Biochemist: The target is Flowering locus T.

Target sequence: MAGGRDRDPLVVGRVVGDVLDPFVRTTNIRVSYGARTVSNGCELKPSMVTHQPRVEVGGADMRTFYTLVMVDPDAPSPSDPNLREYLHWLVTDIPGTTGAAFGQEVMCYENPRPTMGIHRFVFVLFQQMGRQTVYAPGWRQNFNTRDFAELYNLGPPVAAVYFNCQREAGSGGRRMYPN

Starting minibinder: NDDAIISEESFRQLVEAFLAMVDEAGLDPRGETMGLLREMMAAILASERIRDIKAVVAEYRRRVEASARRHLSGAQQAIIRRYFDKLERILDEA

This is the structural model for those sequences.
Amino acid sequence: MAGGRDRDPLVVGRVVGDVLDPFVRTTNIRVSYGARTVSNGCELKPSMVTHQPRVEVGGADMRTFYTLVMVDPDAPSPSDPNLREYLHWLVTDIPGTTGAAFGQEVMCYENPRPTMGIHRFVFVLFQQMGRQTVYAPGWRQNFNTRDFAELYNLGPPVAAVYFNCQREAGSGGRRMYPN
Amino acid sequence: NDDAIISEESFRQLVEAFLAMVDEAGLDPRGETMGLLREMMAAILASERIRDIKAVVAEYRRRVEASARRHLSGAQQAIIRRYFDKLERILDEA
């Protein structure tokens, strides 16, 4: 049995609540940036997440398809997240037992670049009812993961994992994000 | 019998070898060679008969190896060659 609700890192991190309704984890997901595997609530620096991660999807049947969503519910800052949610990556038609590299990239990976506060970057996996055409959203901001899942009849999430990320401190001069 | 529907066991072995190739070759996810491998996977998943899968593997072997010569290191090319040899052996024994 998954841990109690008060010890579930997705509940503690308010990913359940801010992004997702409570769900049962029925599929494995593994997200790796180089040698670093994402564990719920871990901190990764922006420099570690510049390029898209390797995403491995569980399941037992390669003809079952999955949708991967990556969102930031804390954009532009966690104290005033008025772009919630910001869509960073959207990959559909991922065959089970494979990974995001074999899916259809609907929205290309945009690397995390938080400028204020600690942001959560949430990967959500859904099981599709079959292969389907998903149309790219017109923009990344104000994406709603729940509404997206309802629109495409994806049901509840089958897996999720998140990391925390904040602006890297510089020793002086220009910050990592030129603004 | 190439007219036969591929068995679940042979199909699983084929896909496992394919995924091992992709993993070991360390390809750029947005590169041409990886794009061809995605097309190949989609075509394999759409096929049931051994002869149809063999045709997919033969066609994509030609295209992937040509792309690899243009874009990939000699080590990566050797990995791809070894795994295509393995895919063909799996299909011949299916």
């Amino acid at each position: 049995m998954a841990g109690g609700r008060d010890r579930d890192p997705l509940v503690v991190g308010r990913v359940v609540g801010d992004v997702l309704d409570p769900f049962v984890r029925t599929t494995n997901i593994r997200v790796s940036y180089g040698a670093r595997t994402v564990s719920n609530g871990c901190e990764l620096k922006p420099s570690m997440v510049t390029h898209q991660p390797r995403v491995e999807v569980g399941g037992a049947d390669m003809r079952t398809f999955y949708t991967l969503v990556m969102v930031d519910p804390d954009a532009p800052s966690p104290s005033d997240p008025n772009l919630r949610e910001y869509l960073h990556w959207l990959v559909t038609d991922i065959p089970g037992t494979t990974g995001a590299a074999f899916g259809q990239e609907v929205m290309c990976y945009e690397n995390p670049r938080p400028t204020m506060g600690i942001h959560r970057f949430v990967f959500v996996l859904f099981q599709q009812m079959g292969r389907q055409t998903v149309y790219a959203p017109g923009w990344r901001q104000n994406f709603n993961t729940r509404d997206f899942a309802e629109l495409y009849n994806l049901g509840p999430p089958v897996a999720a994992v998140y990391f925390n990320c904040q602006r890297e401190a510089g020793s002086g001069g220009r910050r990592m994000y030129p603004n | 019998n190439d007219d036969a529907i591929i068995s679940e066991e042979s199909f699983r072995q084929l896909v496992e070898a394919f995924l091992a190739m992709v993993d070991e070759a360390g390809l750029d996810p947005r590169g041409e060679t990886m794009g061809l491998l995605r097309e190949m996977m989609a075509a394999i998943l759409a096929s049931e008969r051994i002869r149809d899968i063999k045709a997919v593997v033969a066609e994509y072997r030609r295209r992937v190896e040509a792309s690899a010569r243009r874009h990939l290191s000699g080590a990566q090319q050797a990995i791809i060659r070894r795994y295509f040899d393995k895919l063909e052996r799996i299909l011949d024994e299916a």

All the structures and outcomes we discuss are computed predictions, not experimental measurements. What does the first swap, A42Y, do?

Structural biologist: It ranks far higher than the start and becomes the incumbent. The starting binder has no reliable placement on the target. Now Y42, on the binder's second helix, nestles against target F65, D93, Q104 and R131 and hydrogen-bonds to the backbone of D93 and F102. Its ring probably fills space that alanine leaves empty, while its hydroxyl anchors it to the target's main chain.

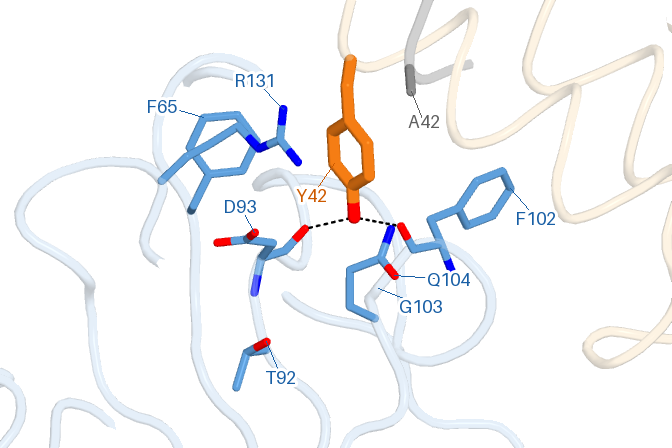
A42Y, with the old side chain gray, the new one orange, and target residues including F65, D93, F102 and R131 blue. In every panel, a dashed line is a polar contact in that particular model; only those that persist from model to model count as bonds in the text.

Biochemist: With Y42 in place, what about R38V?

Structural biologist: Computed binding goes down sharply. R38, a turn away on the same helix, lies against target F102 and G103 and hydrogen-bonds to the backbone of A101 and G103. Valine's short side chain cannot make such bonds, which may be why the binder no longer docks convincingly.

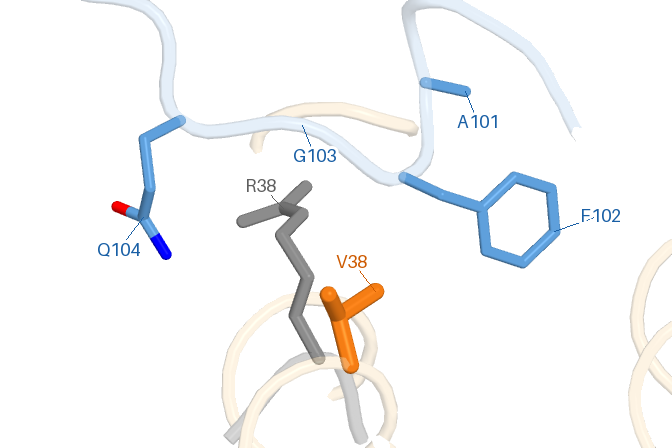
R38V laid onto the earlier design's pose, beside target A101, F102 and G103.

Biochemist: Back at position 42, how does Y42E fare?

Structural biologist: The predicted effect is strongly negative, and the binder's placement becomes uncertain. Glutamate gives up the ring that rests on target F65 and would bring a negative charge near target D93. Either could contribute.

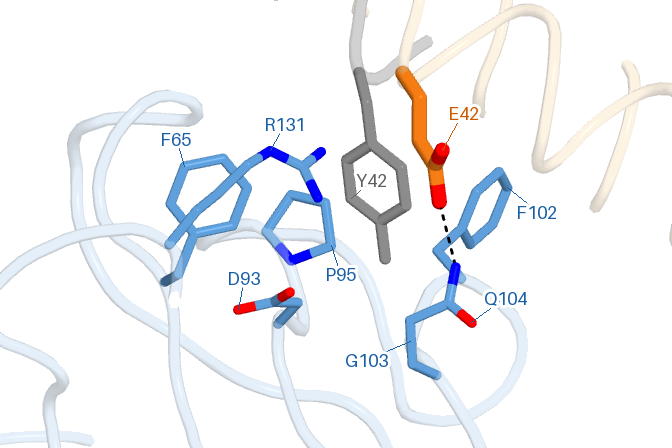
Y42E among target F65, D93, Q104 and R131.

Biochemist: And R38I?

Structural biologist: It ranks far lower, with no dependable binding geometry. Isoleucine offers more hydrophobic surface than valine, but it cannot replace arginine's hydrogen bonds to the target backbone either.

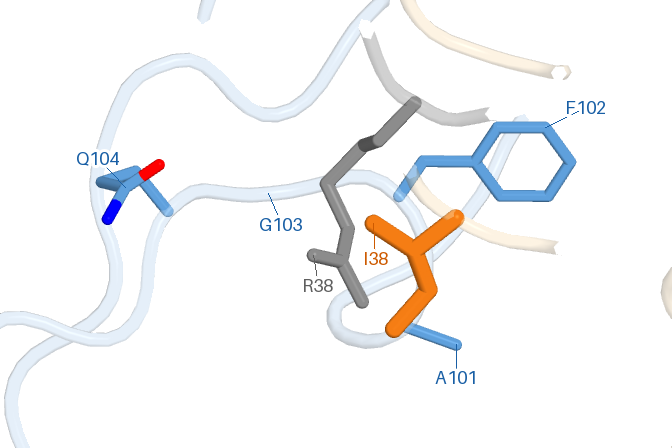
R38I next to target A101, F102 and G103.

Biochemist: What happens with Y42D?

Structural biologist: Computed binding goes down. Aspartate trades the tyrosine's packing and backbone bonds for a salt bridge to target R131. Elsewhere, binder F11, D23 and M34 pick up target M62, R54 and A101, respectively. However, binder E8 loses its salt bridge to target R63, binder R38 its bond to target G103, and binder L45 its contact with target F65. A charge pair seems a poor substitute for the ring, though the contacts don't settle why aspartate costs less than glutamate.

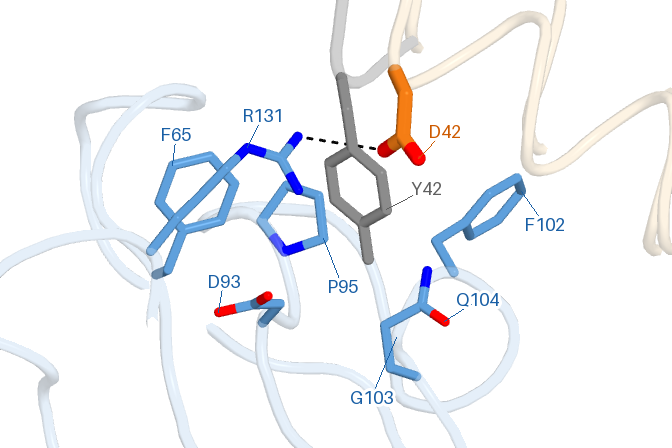
Y42D with target F65, D93, Q104 and R131.

Biochemist: The next round is F18H, on the binder's first helix. How does it compare?

Structural biologist: It ranks much lower and has no well-defined position on the target. Binder F18 leans on target F102, one aromatic ring against another. Histidine is smaller and more polar, so it presumably covers that hydrophobic side chain poorly.

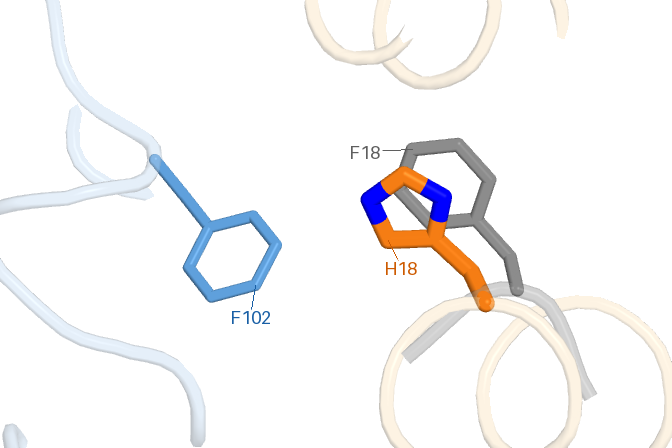
F18H superimposed on the earlier design's pose, with target F102.

Biochemist: What does L45F do on the second helix?

Structural biologist: It has a large negative predicted effect. L45 fits among target M62, F65 and P95, while its backbone hydrogen-bonds to target R63. With phenylalanine, no trustworthy complex emerges. The side chain is still hydrophobic, so the likely trouble is the size and rigid shape of the ring.

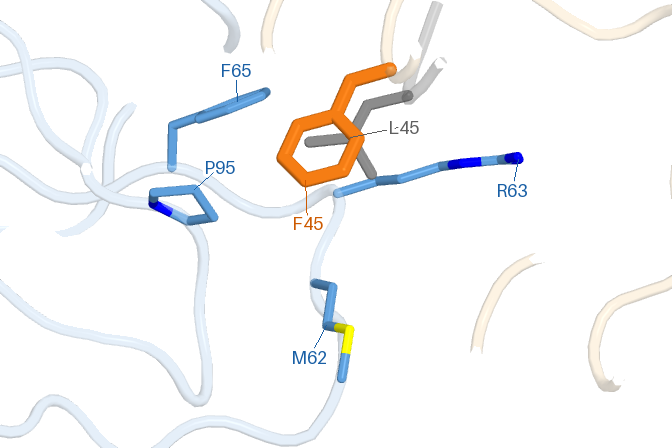
L45F amid target M62, R63, F65 and P95.

Biochemist: How about F11L?

Structural biologist: Computed binding goes up a lot, making A42Y+F11L the incumbent. On the first helix, F11 lies against target R63, whereas L11 meets target M62, a flexible hydrophobic partner well suited to leucine. Binder R12 also reaches M62, binder D23 forms a salt bridge with target R54, and binder M34 touches target A101. The smaller side chain may let the whole binding face settle more closely.

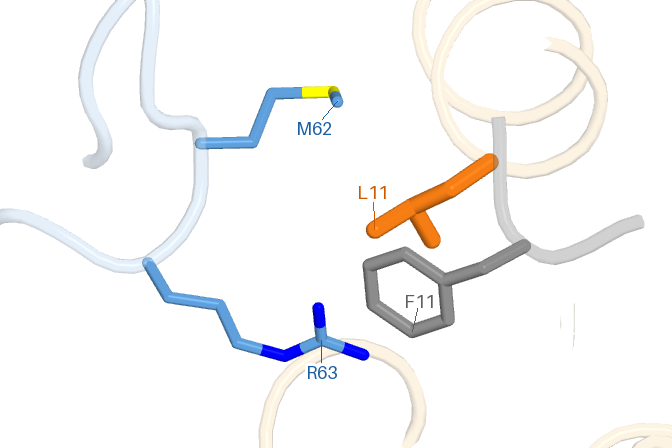
F11L alongside target M62 and R63.

Biochemist: What does R38I do in this new background?

Structural biologist: Again it ranks far lower. This time the binder stays docked, so the losses can be seen. I38 still touches target F102, but lacks arginine's hydrogen bond to the A101 backbone and its contact with G103. Binder L45 also slips off target F65. Hydrophobic contact alone appears insufficient at position 38.

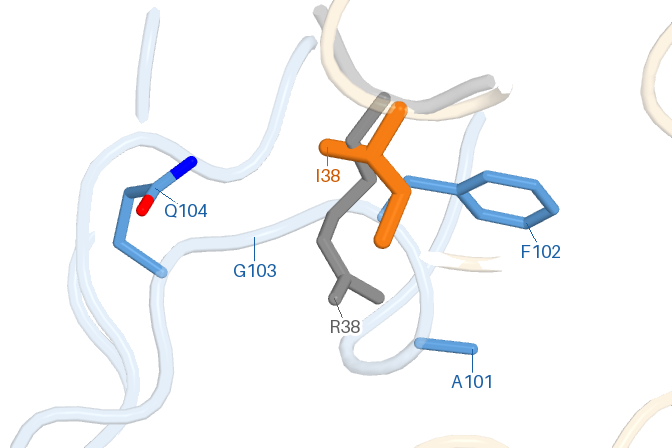
R38I facing target A101, F102, G103 and Q104.

Biochemist: And R38L?

Structural biologist: The predicted effect is heavily negative, leaving no clear docking arrangement. Leucine suits helices better than the beta-branched valine and isoleucine, so branching alone is unlikely to explain their results. All of them lack arginine's reach, its charge and its ability to bond to the backbone of target A101.

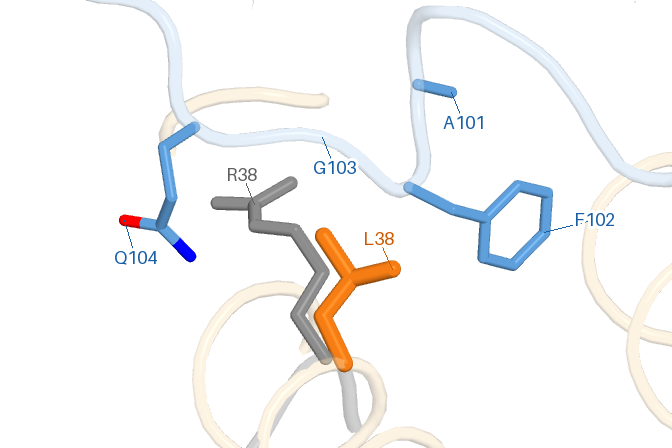
R38L overlaid on the earlier design's pose, near target A101, F102 and G103.

Biochemist: What comes of I6E, in the loop near the binder's N-terminus?

Structural biologist: Computed binding goes down steeply. I6 only grazes target R63, and glutamate finds no lasting partner on the target, despite that nearby positive charge. The contacts don't explain a loss this large.

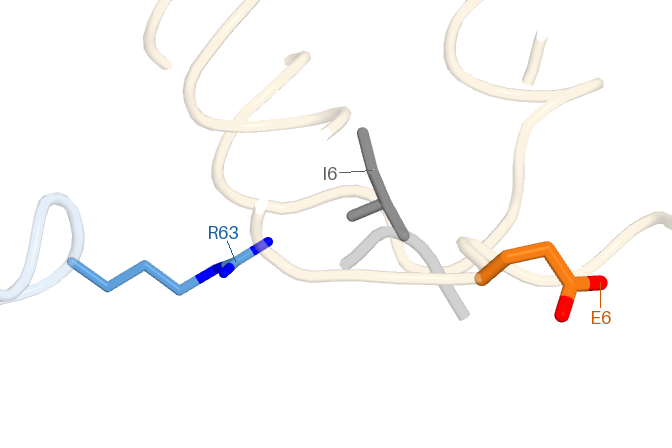
I6E shown with target R63.

Biochemist: How does the charge reversal D23R turn out?

Structural biologist: It ranks lower than the incumbent. D23, on the first helix, pairs with target R54, while arginine holds no consistent contact with the target. Binder M34 also parts from target A101. Replacing an attractive charge pair with like charges plausibly loosens this part of the interface.

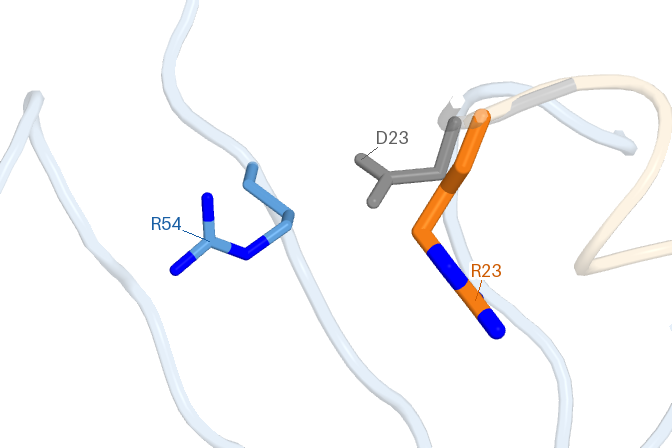
D23R shown with target R54.

Biochemist: What about R38G?

Structural biologist: That swap ranks far lower, and the binder cannot be placed with any certainty. Glycine removes the side chain that bonds to target A101 and covers F102 and G103. It may also weaken the helix, but the missing arginine is what every swap here shares.

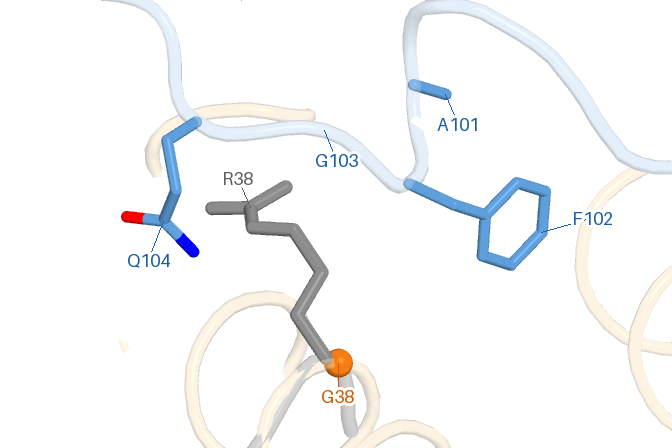
R38G mapped onto the earlier design's pose, by target A101, F102 and G103.

Biochemist: And L19K, on the first helix?

Structural biologist: The predicted effect is positive, and the incumbent is now A42Y+F11L+L19K. Leucine sits against target T98 and F102. Lysine keeps those contacts and adds a hydrogen bond to the backbone of target T97. Its hydrocarbon stem apparently does leucine's job, while its amino tip reaches a polar partner.

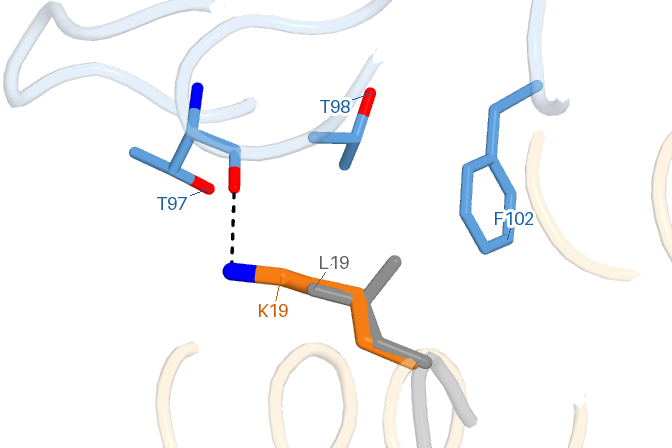
L19K beside target T97, T98 and F102.

Biochemist: What does R30W do, in the loop between the first two helices?

Structural biologist: Computed binding is essentially unchanged, so the incumbent keeps R30. Arginine forms a salt bridge with target E105, whereas tryptophan rests against target Q52 and E105 and hydrogen-bonds to both. Binder P29 also gains contact with target A101, and binder R38 regains its bond to the backbone of target G103. These gains may simply offset the lost charge pair.

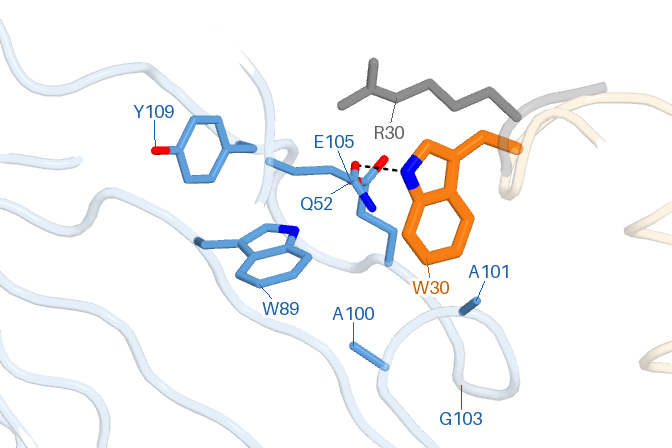
R30W with target residues including Q52, A101, G103 and E105.

Biochemist: How does L45D compare?

Structural biologist: It ranks lower. Aspartate still touches target M62, R63 and F65 and keeps the backbone bond to R63, but loses P95. Binder R12 also leaves target M62, and binder K19 no longer rests on target T98. A short, charged side chain probably suits this largely hydrophobic patch poorly. Together with L45F, that suggests both shape and polarity matter here.

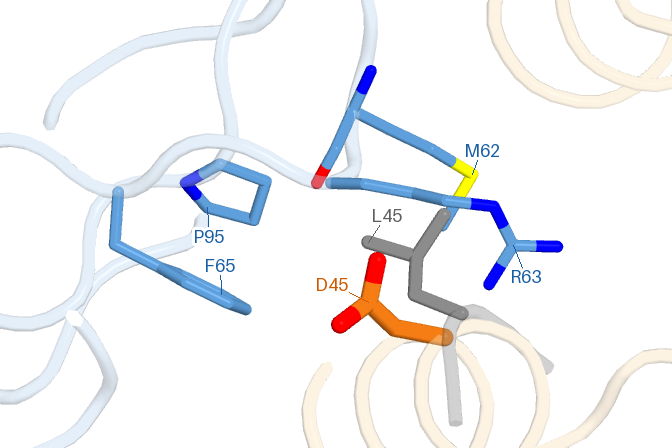
L45D among target M62, R63, F65 and P95.

Biochemist: Which design is best overall?

Structural biologist: A42Y+F11L+L19K, which ranks far higher than the start and has a confidently predicted interface.

Its sequence is: NDDAIISEESLRQLVEAFKAMVDEAGLDPRGETMGLLREMMYAILASERIRDIKAVVAEYRRRVEASARRHLSGAQQAIIRRYFDKLERILDEA

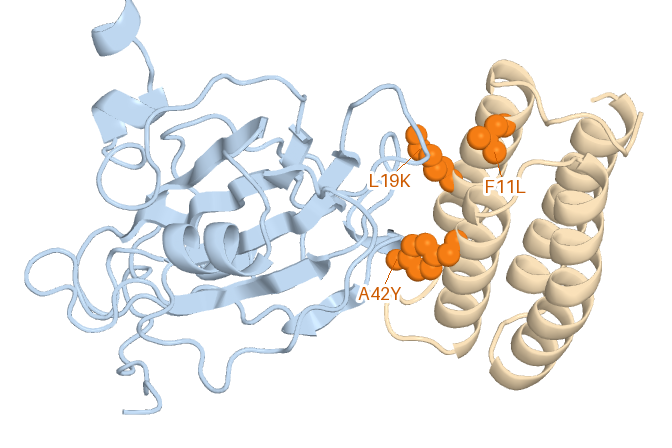
The whole final complex, with the target pale blue, the binder pale orange and the side chains that differ from the start as orange spheres.

Biochemist: So what does this target want from a binder?

Structural biologist: The predictions favor two helices that cover its hydrophobic patches and hydrogen-bond to its exposed backbone. Target F102 is surrounded by binder F18, K19, V22, M34, R38 and M41, while target M62 meets binder L11, R12, V15 and L45.

On the binder's second helix, they favor tyrosine at 42 and arginine at 38, each combining packing with backbone bonding, and leucine at 45. On the first, they favor leucine over phenylalanine at 11, a hydrophobic ring at 18, lysine at 19, and an acid at 23 facing target R54. In the loops, position 30 accepts arginine or tryptophan, and position 6 prefers isoleucine to glutamate for unclear reasons.

For predicted binding, the swaps to avoid are acids at 42 or 45, aliphatic residues or glycine at 38, a bulky ring at 45, histidine at 18 and a positive charge at 23.